# A nanobody against an archaeal DUF302 protein

How do you grip a surface that is both charged and greasy? That was the problem posed by this site on a DUF302 domain-containing protein from a Thermoprotei archaeon. Acidic side chains, which are costly to pull out of water, sat beside hydrophobic ones on a helical face, with two strands and a loop completing the site.

Here is the target: MRITKTFSIKGDAEKVFDYLVEYFTFKLEFPYRIRRVIPYDIENIFIPKTIIFERGSGMASFTGARIEKCKTTLRVTLVLKPEGEVLVTCDYDVKTYGTSLASDIAILKKEAEDMVKYIVESGV

And here is the starting nanobody: EVQLVESGGGQVETGGSLRLSCQASGSLSSLRLMAWFRQRPGKEREFVATIIIRFGLPTYGSSVKGRFTISRDNAKSTVYLQMNSLKPEDTAVYYCYANRYNRKSWGQGTQVTVSS

Computed backbone of the complex, before any changes:
């Protein structure tokens, strides 16, 4: 199952990144761990360009457990735009067997939407 | 203002190792990140490594990835750069950097010389 969501967030890019990491690694019932980071190659950009998060297990994926427990790779890419805009793309790759349920897709889409809410409410 | 003091520079043979230290004047927890930059002879200052303090999250420049390791000791308010498998092209002045979102501080630099 692959799901991609892109958001535009106006604010300080370092705060956007820090709150984004906090959300995925500390604020979820089923938190992610950081697997890999890919930095910008431009001087004075002190946030990663891409963060790869992981959660869940192959066993949970195989048994059809809650989608949040399934093996998931979440690729988050930040694009810095003029005038303090940050485009955040969340690319979910969820290991599932069989047909993707609309309810599972909605859960993951809401998780990504709630990230934006968390960032904005934390004060960018 | 955060004061940064680098140490551990010196001369070493190709393939050797050095550990640089950067001591901050206050608690590391008050900073967002610390980083190392370097300026090679005749070149512009370039990024080497960062650590985002809150998350312990390191990143590395492509030329040093796999050879250098950034780490921290919160109790000593110190960040380290472990440099292994050193090459002559690693010869540079190494600068410590820290920021707290709106405030940026630089150290004075420490010379690293790698002889062939």

Residues are numbered sequentially along each chain, not by an antibody scheme. Every structure and binding change you will meet was predicted by computation, and none was observed.

At the start, the binder's CDR1 and CDR3 met the target's helical face around Glu14 and Asp18, and its loop at Phe46. CDR2 stretched from the target's Glu22, across Phe17 and Val21, to Val37 and Pro39. A script chose the swaps, two at a time, always in the best design so far.

## CDR1 and CDR3

We began with mutant R32N, L33I, and predicted binding was diminished. The binder's Arg32 had formed salt bridges with the target's Glu14 and Asp18 and a hydrogen bond to the backbone of Phe46, while Leu33 lay against that phenylalanine. The mutant could not be placed reliably. Short, neutral asparagine cannot make salt bridges, which seemed the likelier problem, though both swaps were dropped.

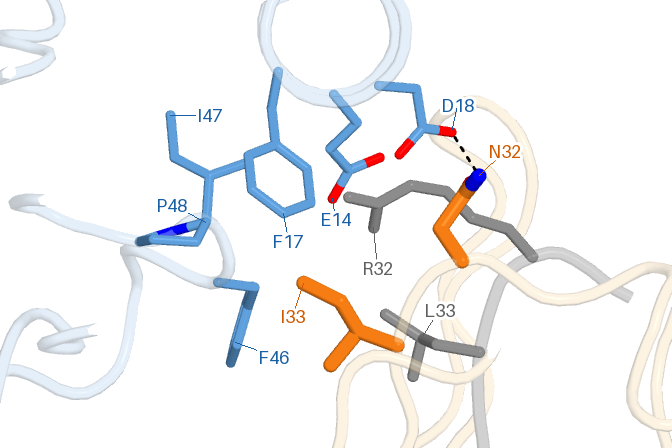
R32N and L33I near target Glu14, Asp18 and Phe46, with old side chains gray, new ones orange and target residues blue. These views use one predicted model apiece and draw its polar contacts as dashes; some don't hold up in repeat predictions, and the text doesn't count them.

N102D and K104G, when placed in the starting design, left predicted binding about where it was. Neither CDR3 position held a lasting contact before or after, although the binder's Tyr101 now rested against the target's Asp18. Making this stretch more negative seemed to matter little, and we moved on without the pair.

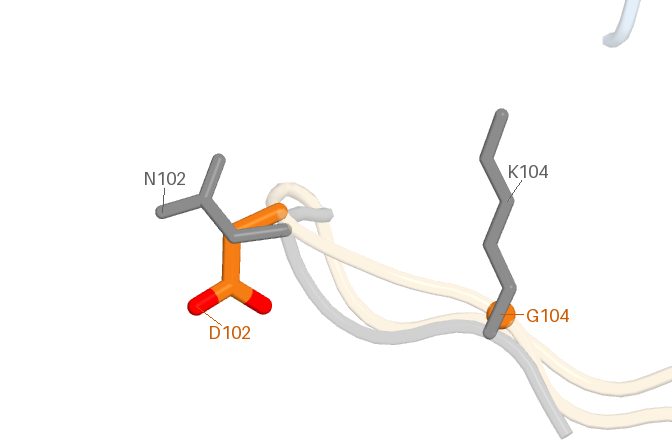
N102D and K104G, with no target residue near enough to draw.

Bearing L33V and N99T, the binder was predicted to bind with essentially unchanged strength. Val33 still reached the target's Phe46, while Thr99 gave up the faint contacts of Asn99 with Glu14 and Phe46. The binder's Phe55 traded target Phe26 for Phe17, and its Tyr101 left Glu14. A smaller hydrophobe at 33 was apparently tolerated, but the starting design stayed.

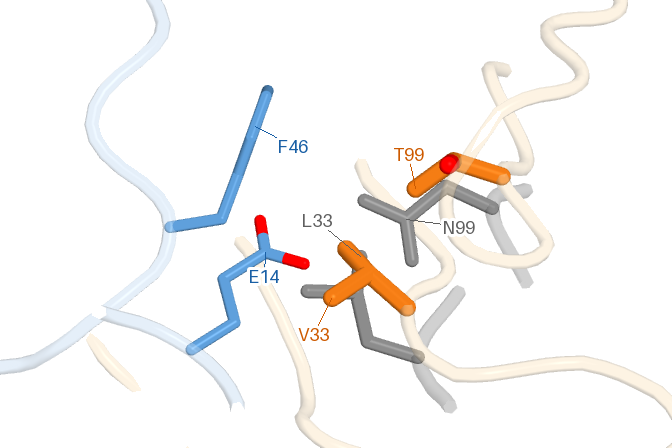
L33V and N99T beside target Glu14 and Phe46.

## CDR2, from helix to loop

With mutant R32Q, F55W, modelled binding fell. The binder's Phe55 had covered the target's Asp18, Val21 and Phe26, but this mutant had no trustworthy structure. Glutamine removed the charge that Arg32 offered to Glu14 and Asp18, and tryptophan may have been too bulky. Either could explain the loss, and neither was kept.

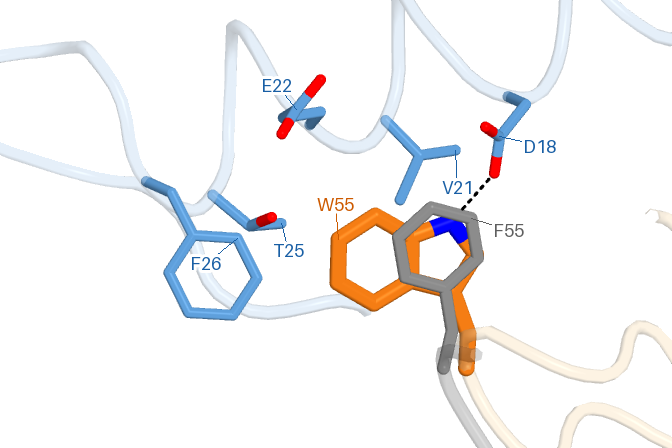
F55W beside target Asp18, Val21, Glu22 and Phe26.

Placing R54V and T59R in the starting design shifted predicted binding unfavorably. The binder's Arg54 had paired with the target's Glu22, and Thr59 had touched Val37 and Pro39. Again the placement became uncertain. The pair took a charge away from an acidic partner and put one beside nonpolar residues, both plausible costs, and it was set aside.

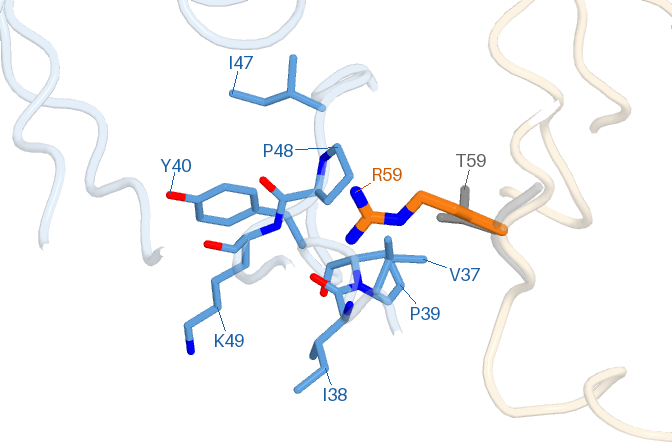
T59R laid onto the earlier design's pose, near target Val37, Pro39 and Pro48.

Carrying P58I and T59W, the binder was expected to bind far more strongly. Where Thr59 had reached only the target's Val37 and Pro39, Trp59 also spread over Ile45, Phe46, Ile47 and Pro48, and hydrogen-bonded to the backbone of Asn44. Ile58, like the proline before it, only grazed Val37.

The framework joined in. The binder's Phe47 met the target's Glu43 and Ile45, and its Phe37 moved from target Phe46 to Ile45, while its Tyr97 let go of Phe46. An indole offers a broad nonpolar face and a hydrogen-bond donor, just what a hydrophobic loop with exposed backbone can use. The contacts pointed to tryptophan, though it was never tested alone. This pair became the best design so far.

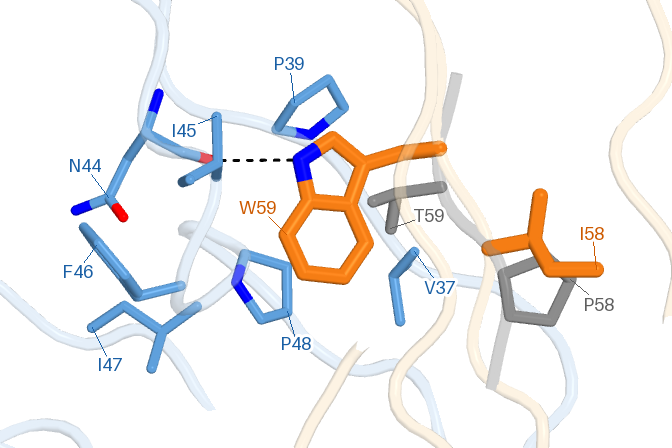
T59W and P58I with target Val37, Pro39 and the loop from Asn44 to Pro48.

Next came mutant R32P, W59Q, and predicted binding was greatly diminished. No dependable complex emerged. Proline could not replace the salt bridges of the binder's Arg32, and glutamine lacked the broad ring that Trp59 had laid on the target's loop. Two anchors had probably gone at once, so we kept the previous design.

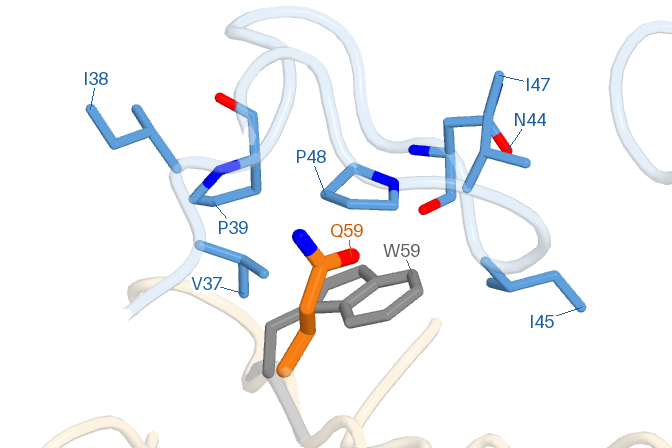
W59Q laid onto the earlier design's pose, near target Val37, Pro39, Asn44 and Ile47.

F55M and W59Y, introduced into the best design so far, shifted modelled binding sharply for the worse and left the placement unresolved. The binder's Phe55 had been resting on the target's Asp18 and Val21, and methionine is a floppier substitute. Tyrosine at 59 remained aromatic, but was smaller and carried its donor in a different place. Shape may have mattered beyond chemical class, and neither swap survived.

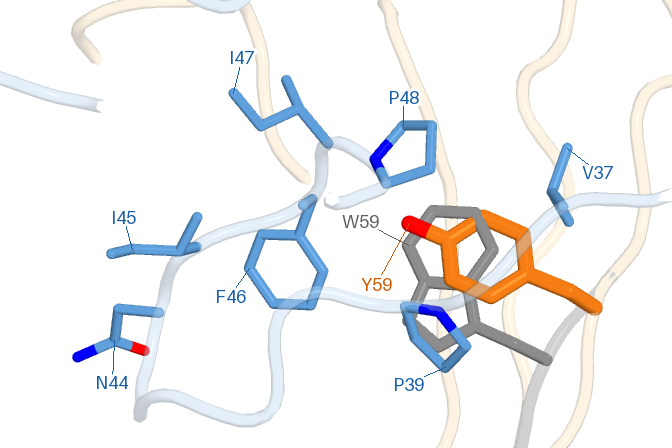
W59Y beside target Val37, Pro39 and loop residues Asn44 to Pro48.

## The strands and CDR3

Bearing L57F and N99R, the binder was predicted to bind less strongly. Phe57 touched the same target residues as leucine had: Phe17, Ile34 and Val37. Arg99 exchanged a contact with the target's Phe46 for a salt bridge with Glu14, and the binder's Tyr97 regained Phe46.

But look at the loop. The binder's Thr50 and Trp59 lost their hydrogen bonds to the backbone of target Ile45 and Asn44, and Trp59 lost Pro48. The extra bulk may have nudged the binder out of register, costing more than a salt bridge returned. The pair was discarded.

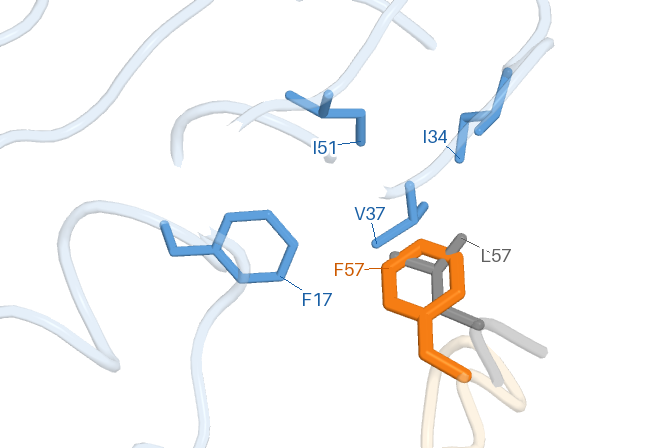
L57F among target Phe17, Ile34, Val37 and Ile51.

For mutant N99S, N102D, computed binding was enhanced. Ser99 only brushed the target's Phe46, where Asn99 had rested against it, and Asp102 stayed clear of the target. The contacts did not explain the gain. N102D had appeared earlier in a neutral pair, but with a different partner and background, so neither swap could claim the credit. Both were carried forward.

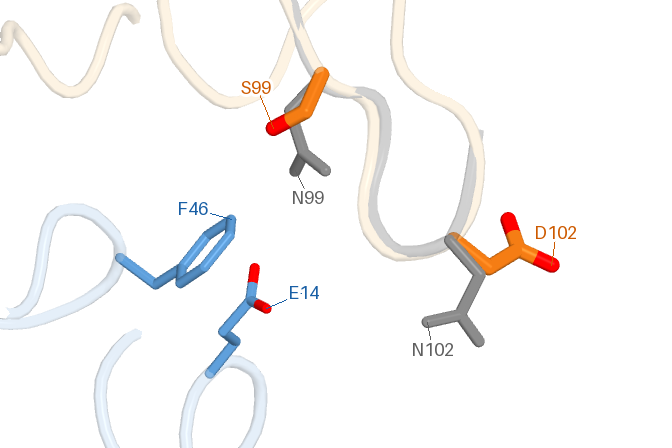
N99S and N102D, with target Glu14 and Phe46.

G56S and L57I, added to that design, shifted predicted binding favorably. Ile57 kept the target's Phe17, Ile34 and Val37 and added Val21, while the binder's Phe55 picked up Glu22. Ser56, like glycine, made no persistent contact. Isoleucine's branching may have suited this hydrophobic patch, or serine may have steadied CDR2. Together they gave the new best design so far.

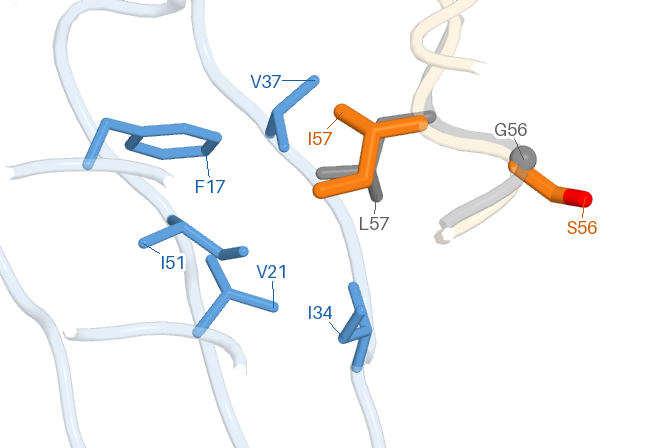
L57I and G56S near target Phe17, Val21, Ile34 and Val37.

## CDR2 and its neighbours

With R54K and F55G, the binder was expected to bind much less strongly. Lys54 kept the salt bridge to the target's Glu22, though without arginine's close packing. Gly55 lost everything phenylalanine had touched: Asp18, Val21, Glu22 and Phe26.

The disturbance travelled. The binder's Phe37, Phe47 and Thr50 all lost the target's Ile45, with Phe37 sliding to Asn44 and Phe46, and the binder's Glu46 came near the like-charged target Glu43. The missing ring seemed the main suspect, and the pair was dropped.

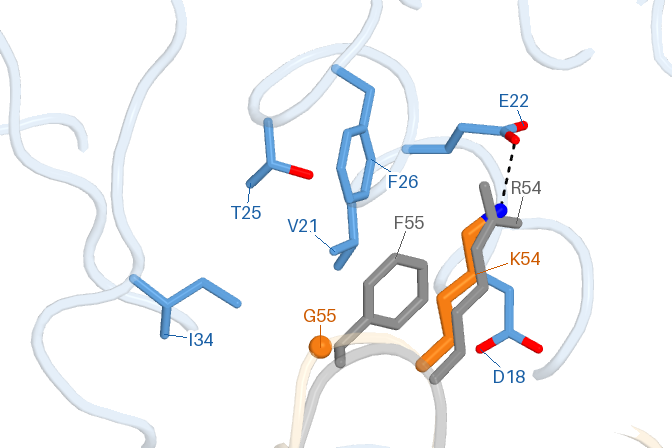
F55G and R54K beside target Asp18, Val21, Glu22 and Phe26.

Mutant F55Y, W59E followed, and predicted binding dropped steeply, with no reliable placement. Glutamate put a negative charge where the binder's Trp59 had covered the target's nonpolar loop residues, which was probably costly. That left us unable to judge the added hydroxyl at 55, and we kept neither.

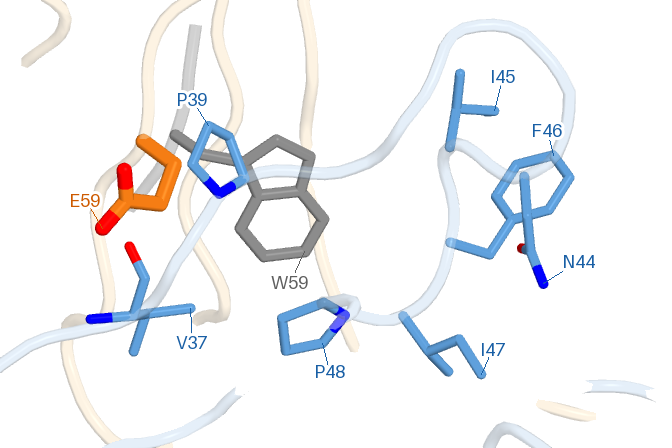
W59E beside target Val37, Pro39, Ile45 and Phe46.

T50E and F55P, when placed in the best design so far, moved modelled binding strongly in the unfavorable direction. Glu50 touched the target's Phe46 but lost threonine's hydrogen bond to the Ile45 backbone. Pro55 retained only Val21. The binder's Phe37 shifted from Ile45 to Phe46, its Phe47 lost Ile45, and its Arg54 no longer lay closely against Glu22. The grip apparently loosened on both loop and helix, and the swaps were abandoned.

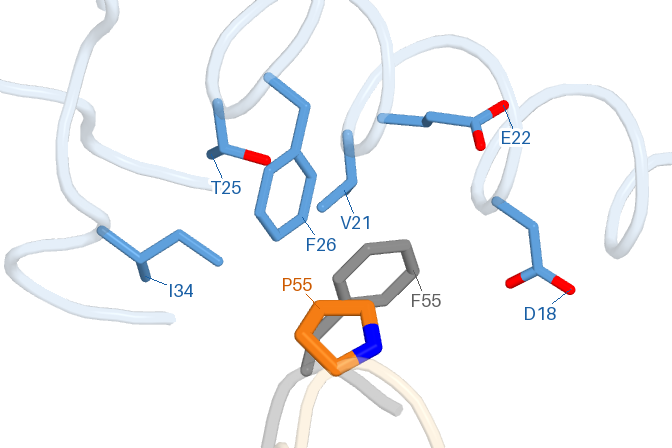
F55P near target Asp18, Val21, Glu22 and Phe26.

Bearing R54G and I58N, the binder bound less strongly in the prediction. Gly54 gave up both the packing and the salt bridge with the target's Glu22, whereas Asn58 skimmed Val37 as isoleucine had. The lost charge pair was the simplest reading, and the mutant went no further.

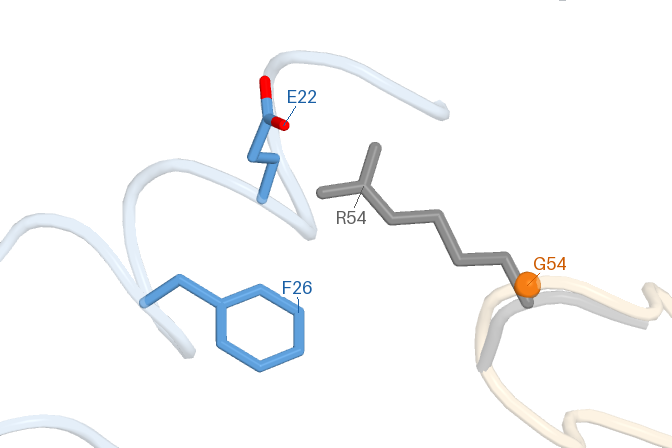
R54G with target Glu22 and Phe26.

In mutant I52D, I57V, predicted binding was much diminished, and the binder could not be positioned with confidence. Its Ile52 and Ile57 had both lain against the target's Phe17. Aspartate brought a charge to that hydrophobic spot, near the acidic Asp18, and valine shortened the reach into the patch. The charge was plausibly the greater cost, and neither swap was retained.

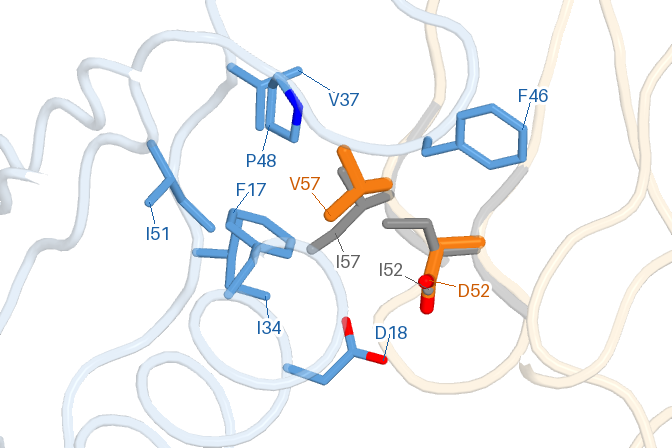
I57V and I52D laid onto the earlier design's pose, near target Phe17, Asp18, Ile34 and Val37.

## The whole interface

The best design overall carried G56S, L57I, P58I, T59W, N99S and N102D. It was predicted to bind far better than the start, with a confidently modelled interface.

Here is its sequence: EVQLVESGGGQVETGGSLRLSCQASGSLSSLRLMAWFRQRPGKEREFVATIIIRFSIIWYGSSVKGRFTISRDNAKSTVYLQMNSLKPEDTAVYYCYASRYDRKSWGQGTQVTVSS

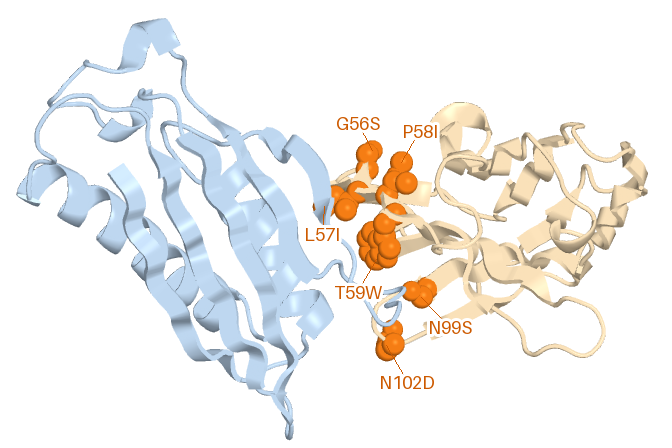
The final complex, with the target pale blue, the binder pale orange and side chains that differ from the start as orange spheres.

## What this target wants

Remember that the swaps came in pairs, so each preference is an inference. The predictions favored tryptophan at binder position 59, covering the target's loop and bonding to its backbone, supported by the binder's Thr50, Phe37 and Phe47 around target Ile45. They favored phenylalanine at 55 on the helical face, and isoleucines at 52 and 57 against the target's Phe17.

For the acidic residues, they favored arginine at binder position 32, facing target Glu14 and Asp18, and at 54, facing Glu22. The binder's Tyr101 also hydrogen-bonded to Asp18 and its Leu33 met target Phe46, while small Ser99 suited the edge of the site.

The predictions disfavored mutants that removed those arginines, replaced the rings at 55 or 59, or put acidic side chains at 50, 52 or 59. Even an added salt bridge did not rescue a mutant whose hold on the target's loop had slipped.